Mutations at the interface between a nanobody and ribosomal protein L28

The starting design is a nanobody that sits on 60S ribosomal protein L28 from Mucorales, with CDR2 against a helix and CDR3 stretched across neighbouring loops and strands. All structures and outcomes here are computed predictions rather than measurements, and real binding may differ. Numbering runs sequentially along each chain, without an antibody scheme.

Target sequence, possibly a single domain: MRHFHLKRNQYWRPIVNLDQIWSLAGEGVREKYKNTEKVPVVDALQNGYGKVLAKGKVGQPIIVRTRFVSRRAEEKIKAAGGVVELIA

Starting nanobody: QVQLQESGGGLVQPGGSLRLSCAASGDISRFNGMGWYRQAPGHQRELVAVKTRDGSTEYTESVKGRFTISRDNARKMVYLQMNSLKPEDTAVYYCNALLLRRDGGDYYRHDYWGQGTQVTVSS

The predicted pose of the binder on its target:
């Protein structure tokens, strides 16, 4: 299914920093998963972001799906117990 | 089930050095990350250093250049070399191992923790 909004976001390639990554997961998701075994997944591309950058703290395990991630952002995600999944 | 046991903590003068050791009861090569956290009275536990399975390292900013993490899978050991110690480094240091597993479309974590070893840096 084609969507004009999605095509526009794709060419925009905006950035998101780690201090905003939890807001993409949804309201209250960080607290909901804080003391559980389940690790939430956030897809930055589906949320309209082309690159994940390192400003801010991760602080808790998260799986980040993204087209691009800075080296420092990936290091912070892995150090918090998460994984970056690169997508085309 | 893996058990972790820290050693090497103690009392040291500012500017001094300590080497923390963490002995694991089983194979550590399967963990996604192993490392060290610390907790001072009245503070939350914070990451100090982690070495991931792929060999990457991460340090909290306040210890960069002073602390070095290393991992010996054959001996089932993780070490933290702490140089140029400051009073702000005073805390209980905990060894941690993280297993991240995937089950269907979901990801799950399990953390293993040691009992902690006290590090005190006094003037």
């Amino acid at each position: 299914m084609r969507h004009f909004h999605l095509k526009r976001n794709q060419y925009w390639r905006p950035i998101v920093n780690l201090d905003q990554i939890w807001s993409l997961a949804g309201e209250g998701v960080r607290e909901k998963y804080k003391n559980t075994e389940k690790v939430p997944v956030v897809d930055a591309l589906q949320n309209g972001y082309g690159k994940v950058l390192a400003k801010g703290k991760v602080g808790q395990p998260i799986i980040v799906r993204t087209r691009f991630v800075s080296r420092r952002a990936e290091e912070k995600i892995k150090a918090a117990g998460g994984v970056v999944e690169l997508i085309a | 089930q893996v058990q972790l046991q820290e050693s090497g903590g103690g009392l040291v003068q500012p500017g001094g050095s300590l080497r923390l050791s963490c002995a694991a009861s089983g194979d550590i090569s399967r963990f996604n990350g192993m490392g060290w956290y610390r907790q001072a009275p009245g503070h939350q536990r914070e990451l100090v250093a982690v070495k991931t399975r792929d060999g990457s390292t991460e340090y909290t900013e306040s210890v960069k250049g002073r602390f070095t993490i290393s991992r010996d899978n054959a001996r089932k050991m993780v070490y933290l070399q702490m140089n140029s110690l400051k009073p702000e480094d005073t805390a209980v240091y905990y060894c941690n191992a993280l297993l991240l597993r995937r089950d269907g479309g979901d990801y799950y974590r399990h953390d293993y923790w040691g009992q902690g070893t006290q590090v005190t840096v006094s003037s």

In CDR2, Val50 and Glu58 rest on target Ala79, Thr52 touches target Lys78, and Asp54 forms a salt bridge with that lysine. In CDR3, Leu98 and Leu100 cover target Gly81 and Val83, and Asp106 pairs with target Lys38. Binder Tyr107, Tyr108 and Arg109 follow the target loop from Glu37 to Val39. Each candidate is made from, and compared with, the best design so far, called the parent.

The first candidate, p.Glu58Val + p.Leu100Ala, shows a large decrease in predicted affinity. Valine removes an acid from near target Glu75, which might relieve repulsion, but it also alters the side chain lying on target Ala79. Alanine shortens the CDR3 leucine that covers target Val83. No reliable pose emerges, and the two effects cannot be separated.

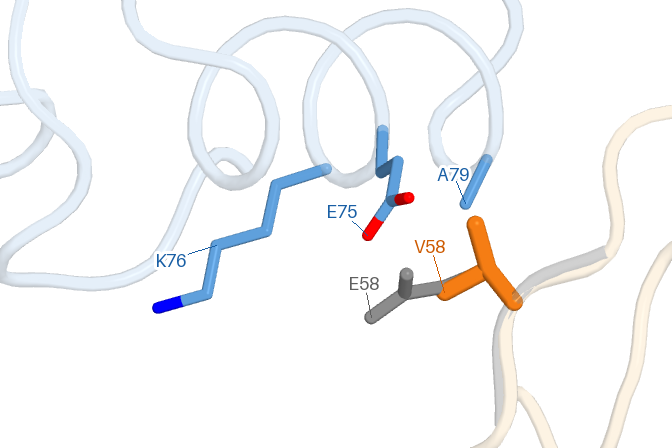
The p.Glu58Val mutation overlaid on the parent's pose near target Glu75, Lys76 and Ala79, with the old side chain gray, the new one orange and target residues blue. Only one of the repeated predictions is pictured each time, with dashes for its possible hydrogen bonds; some don't hold up in repeat predictions, and the text doesn't count them.

With p.Asp54Ile, predicted affinity decreases sharply. The parent's CDR2 aspartate pairs with target Lys78, whereas isoleucine offers that charge only hydrocarbon. The candidate cannot be placed with confidence, which suggests that the salt bridge helps to hold CDR2 on the helix.

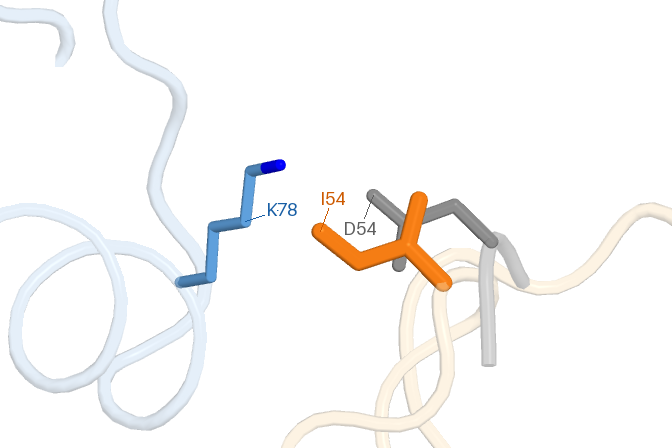
The p.Asp54Ile mutation beside target Lys78.

Combining p.Leu98Pro + p.Tyr107Gly greatly decreases predicted affinity. In the parent, Tyr107 lies on target Val41, Ile63 and Glu85, hydrogen-bonds to that glutamate and pairs its backbone with target Val39. Glycine removes the whole side chain, while proline restricts the backbone where Leu98 meets target Gly81. Either could disturb CDR3, and the resulting pose is uncertain.

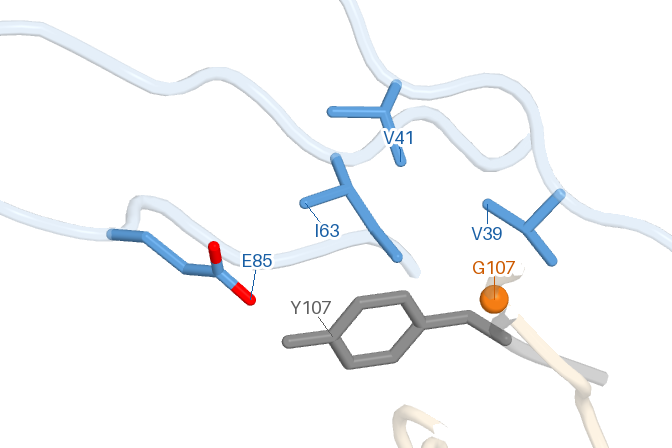
The p.Tyr107Gly mutation with target Val39, Val41, Ile63 and Glu85.

For p.Tyr108Ile, predicted affinity decreases. Isoleucine still touches target Glu37 and Lys38, as the tyrosine does, and binder Leu100 gains contact with target Gly82. A flat ring may suit these long target side chains better than a branched group, but the contacts alone do not explain the loss.

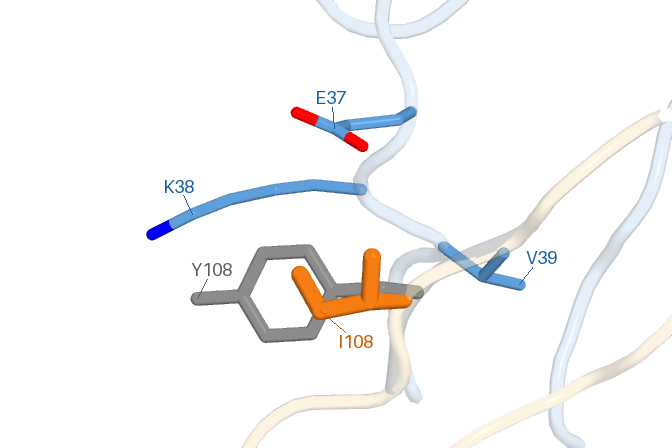
The p.Tyr108Ile mutation against target Glu37, Lys38 and Val39.

The charge reversal p.Arg109Glu brings a steep decrease in predicted affinity. The parent's arginine lies against target Glu37, Val39 and Pro61, with a main-chain hydrogen bond to Glu37. Glutamate would put like charges together there, so repulsion is a plausible cause, although there is no dependable pose in which to check it.

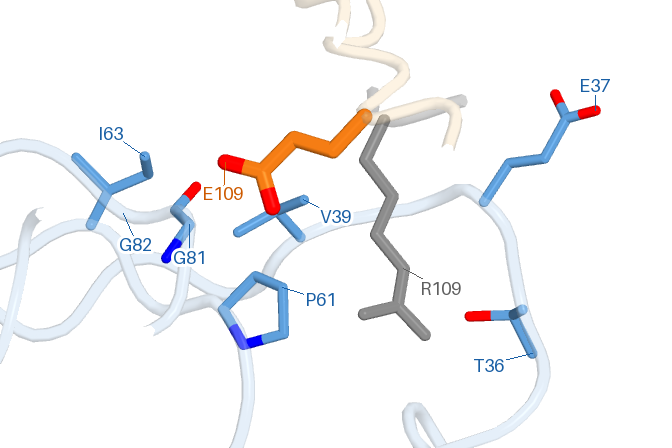
The p.Arg109Glu mutation overlaid on the parent's pose, among target residues including Glu37, Val39 and Pro61.

When p.Tyr107Lys + p.Tyr108Asp are introduced, predicted affinity decreases greatly. Adjacent CDR3 rings give way to charged groups, and the binding geometry becomes uncertain. Lysine could in principle pair with target Glu85, and aspartate with target Lys38, but the aspartate would also neighbour target Glu37. Any new attraction seems a poor exchange for the aromatic packing.

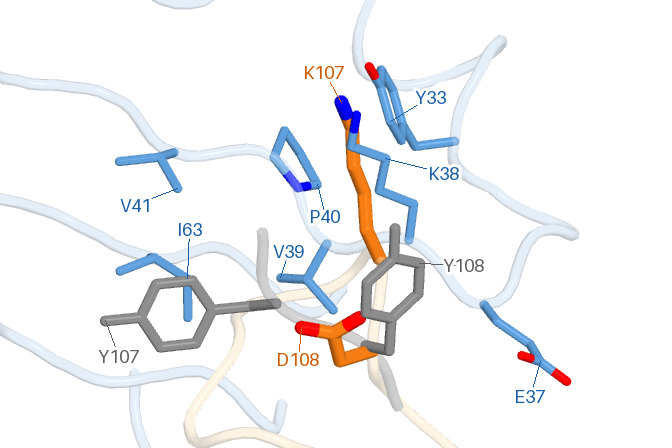
The p.Tyr107Lys + p.Tyr108Asp mutations overlaid on the parent's pose, near target Glu37, Lys38, Val39, Val41 and Ile63.

In CDR2, p.Thr52Ile + p.Ser56Asp causes a large decrease in predicted affinity. The parent's Thr52 touches target Lys78, while its Ser56 has no steady partner. Isoleucine may crowd the lysine, or aspartate may be repelled by target Glu75, but with both changed and no trustworthy pose, the cause stays open.

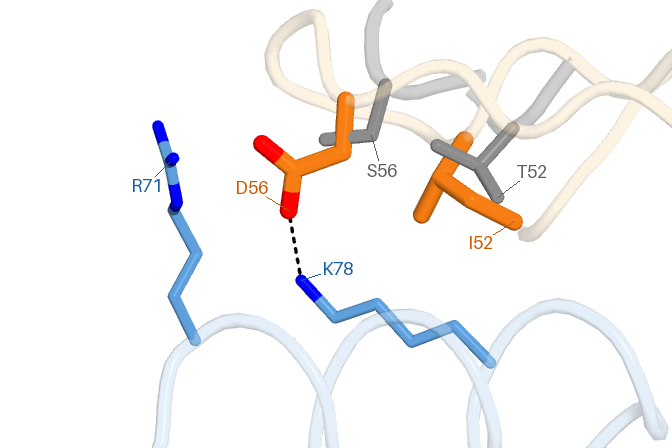
The p.Thr52Ile + p.Ser56Asp mutations with target Arg71 and Lys78.

The pair p.Asp54Glu + p.Arg109Ile decreases predicted affinity. Binder Glu54 keeps its charge but only grazes target Lys78, losing the salt bridge. Binder Ile109 preserves the arginine's backbone hydrogen bond and packing, and also reaches target Gly81. Elsewhere, binder Leu100 and Tyr107 gain packing on target Gly82 and Val39, respectively, and binder Glu58 is no longer close to target Glu75. The lost salt bridge may outweigh these gains, though removing the positive charge at 109 could also contribute.

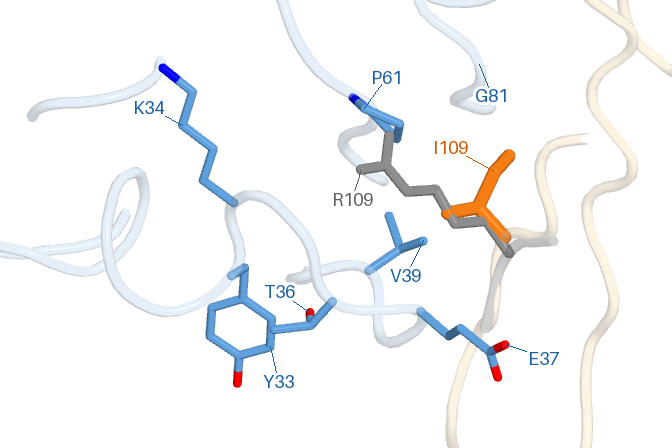
The p.Arg109Ile mutation among target residues including Glu37, Val39, Pro61 and Gly81.

On its own, p.Tyr107Met decreases predicted affinity severely. Methionine is hydrophobic enough for target Val41 and Ile63, but lacks the tyrosine's flat face and the hydroxyl it can offer target Glu85. The complex has no well-defined arrangement, suggesting that hydrophobicity is insufficient here.

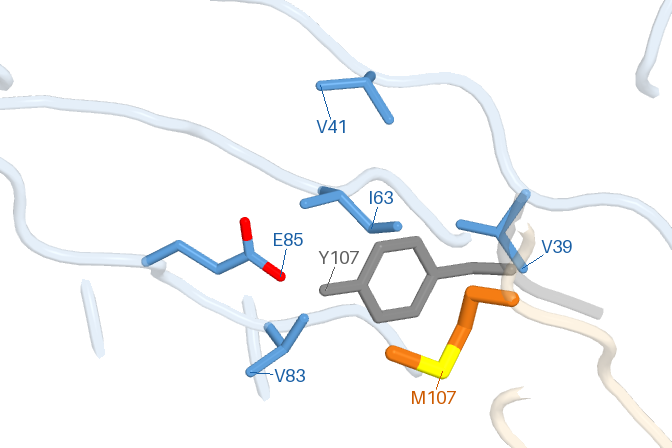
The p.Tyr107Met mutation with target Val39, Val41, Ile63, Val83 and Glu85.

At the same position, p.Tyr107Ile also produces a large decrease in predicted affinity. Isoleucine is shorter than tyrosine and branches next to the backbone, so it probably cannot span the target surface from Val41 to Glu85. Its own contacts cannot be assigned reliably.

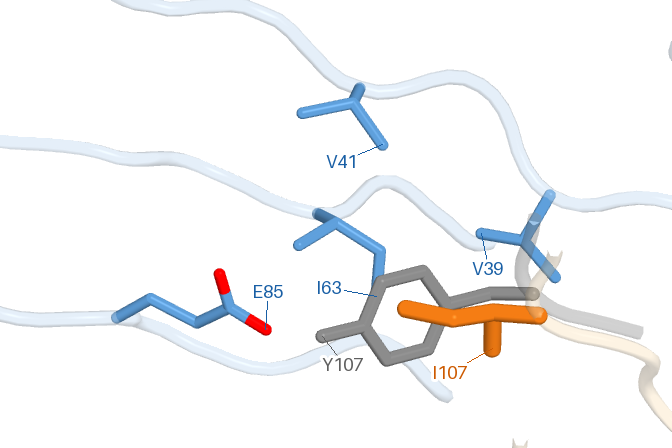
The p.Tyr107Ile mutation beside target Val39, Val41, Ile63 and Glu85.

With p.Glu58Ser + p.Tyr107His, the decrease in predicted affinity is again large, and the pose is unresolved. Histidine retains a ring, but a smaller and more polar one, which may cover target Val41 and Ile63 poorly. Serine leaves less side chain to rest on target Ala79, so the result cannot be attributed to histidine alone.

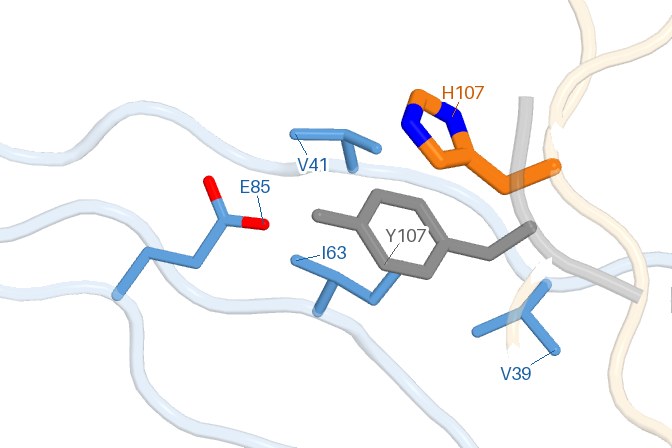
The p.Tyr107His mutation with target Val39, Val41, Ile63 and Glu85.

The CDR3 candidate p.Arg102Thr + p.Tyr108Asn has greatly decreased predicted affinity and no convincing placement. The parent's Arg102 only brushes target Glu85, although its charge complements that acid. Asparagine offers less surface than tyrosine to target Glu37 and Lys38. Lost attraction, lost packing or both may be responsible. The starting design is still the parent.

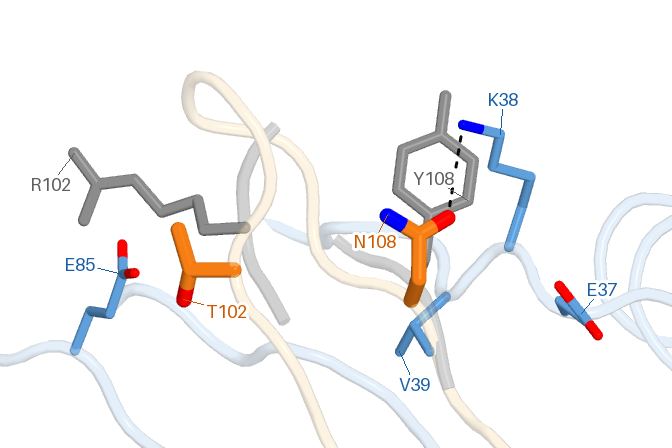
The p.Arg102Thr + p.Tyr108Asn mutations with target Glu37, Lys38, Val39 and Glu85.

For p.Ser56Ile, predicted affinity increases. Where serine makes no lasting contact, isoleucine lies against target Glu75 and Lys78, about one helical turn apart. Both have hydrocarbon stems beneath their charged tips, and a larger neutral side chain can plausibly use that surface without repelling either. This candidate becomes the parent.

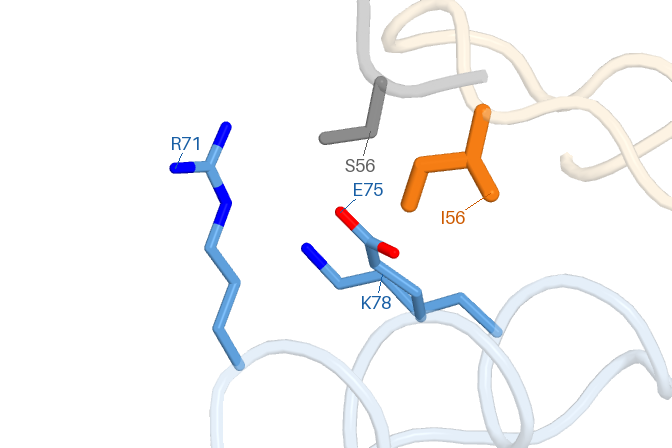
The p.Ser56Ile mutation beside target Arg71, Glu75 and Lys78.

Adding p.Gly33Arg + p.Arg109Lys increases predicted affinity further. In CDR1, where glycine has no steady contact, Arg33 hydrogen-bonds to the backbone of target Ala79 and Ala80. These lie at the end of the helix, where exposed carbonyls generally suit a positive donor. In CDR3, Lys109 keeps the arginine's contacts and adds a hydrogen bond to the backbone of target Thr36. Binder Thr52 loses a contact with target Ala79 that it makes in the parent. Either mutation could account for the gain, and both join Ile56 in the new parent.

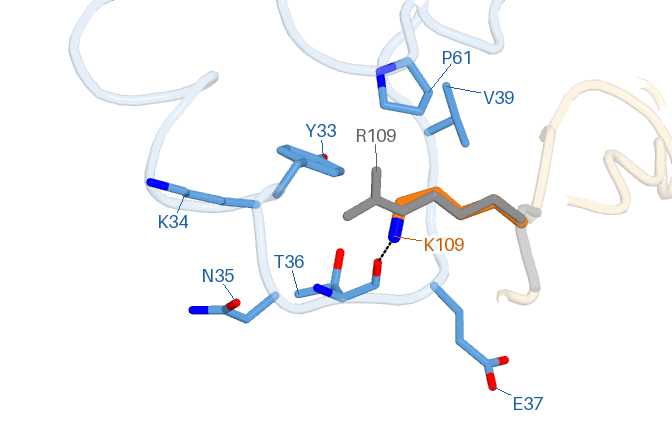
The p.Arg109Lys mutation among target residues including Thr36, Glu37, Val39 and Pro61.

With p.Tyr107Trp, predicted affinity is essentially unchanged. Tryptophan keeps the backbone bond to target Val39 and the packing on target Ile63 and Glu85. It gives up the hydrogen bond to Glu85 but reaches target Val83, so broader packing may offset the missing hydroxyl. A large aromatic ring appears to be the main requirement, and the parent keeps its tyrosine.

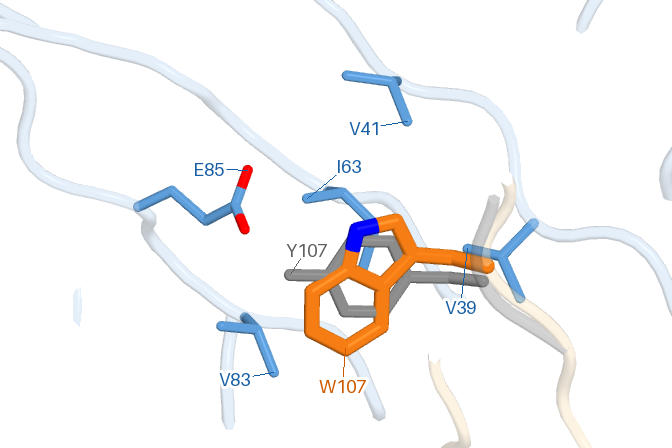
The p.Tyr107Trp mutation with target Val39, Val41, Ile63, Val83 and Glu85.

The mutation p.Ile56Asn leaves predicted affinity about the same. Asparagine touches target Glu75 but no longer Lys78, while binder Thr52 regains target Ala79. Position 56 therefore seems not to require a hydrophobic residue, and a neutral one that reaches the helix may suffice. Ile56 is retained.

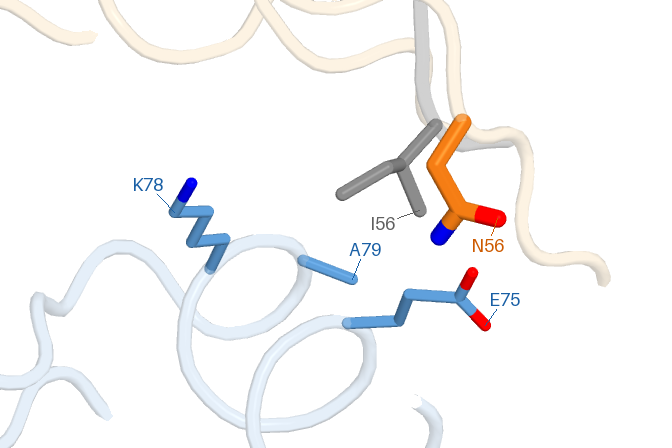
The p.Ile56Asn mutation beside target Glu75, Lys78 and Ala79.

After p.Thr52Val, predicted affinity holds roughly steady. Valine, similar in shape to threonine, keeps the contact with target Lys78 and adds target Ala79. However, binder Arg33 loses its bond to target Ala80, and binder Glu58 comes near the like charge of target Glu75. These changes may cancel, and the parent stays as it is.

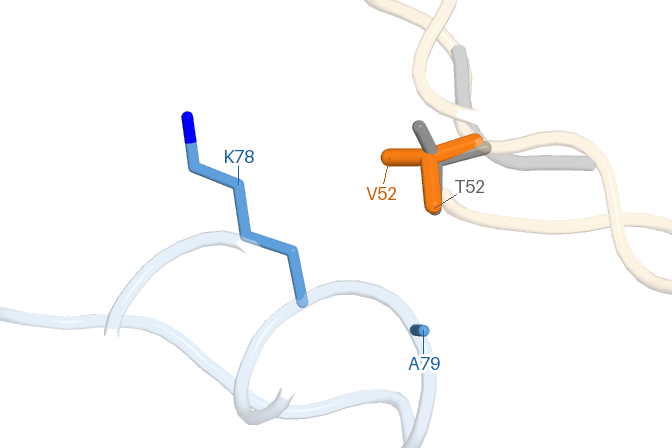
The p.Thr52Val mutation with target Lys78 and Ala79.

Introducing p.Tyr107Glu decreases predicted affinity sharply. The backbone bond to target Val39 and contact with target Ile63 survive, but an acid now faces target Glu85 where the tyrosine packs and hydrogen-bonds. Repulsion probably compounds the loss of the ring, and the mutation is not kept.

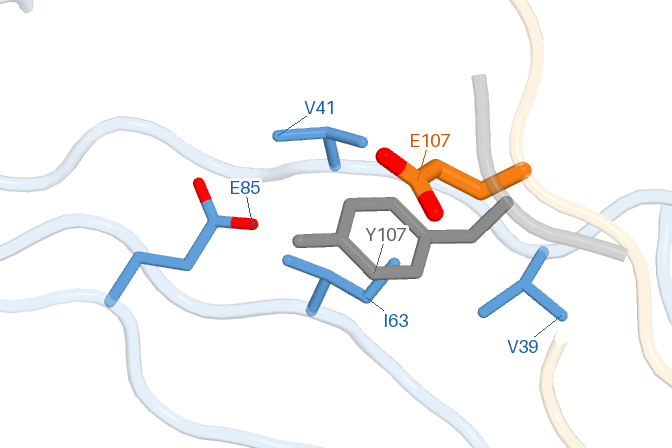
The p.Tyr107Glu mutation with target Val39, Val41, Ile63 and Glu85.

The best design overall carries p.Gly33Arg + p.Ser56Ile + p.Arg109Lys. Its interface is modelled with confidence, and its predicted affinity is far higher than that of the starting nanobody.

Final nanobody: QVQLQESGGGLVQPGGSLRLSCAASGDISRFNRMGWYRQAPGHQRELVAVKTRDGITEYTESVKGRFTISRDNARKMVYLQMNSLKPEDTAVYYCNALLLRRDGGDYYKHDYWGQGTQVTVSS

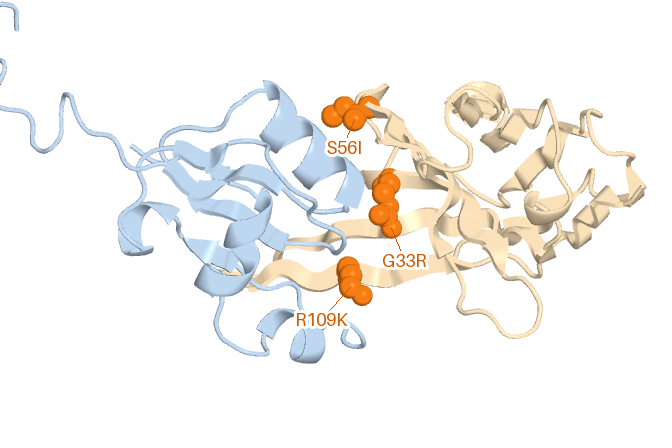
The final complex, with the target pale blue, the binder pale orange and the side chains that differ from the start as orange spheres.

Against this target, the predictions favor a CDR3 that pairs its backbone with target Glu37 and Val39 and places a large aromatic residue, tyrosine or tryptophan, at binder position 107 over target Ile63 and Glu85. They prefer tyrosine to isoleucine at binder position 108, and support a long, positive side chain at 109. In the final model, binder Asp106 and Arg102 form salt bridges with target Lys38 and Glu85, and binder Leu98 and Leu100 cover target Gly81 and Val83, although no candidate isolates their contributions.

Along the helix, the predictions favor aspartate at binder position 54 for target Lys78, threonine or valine at 52, and a neutral residue such as isoleucine or asparagine at 56. Binder Arg33, favored in combination with Lys109, bonds to the end of the helix, while binder Glu58 pairs with target Arg72 in the final model. The clearest changes to avoid are a non-aromatic residue at binder position 107, an acid facing target Glu85 or Glu37, and loss of the salt bridge to target Lys78.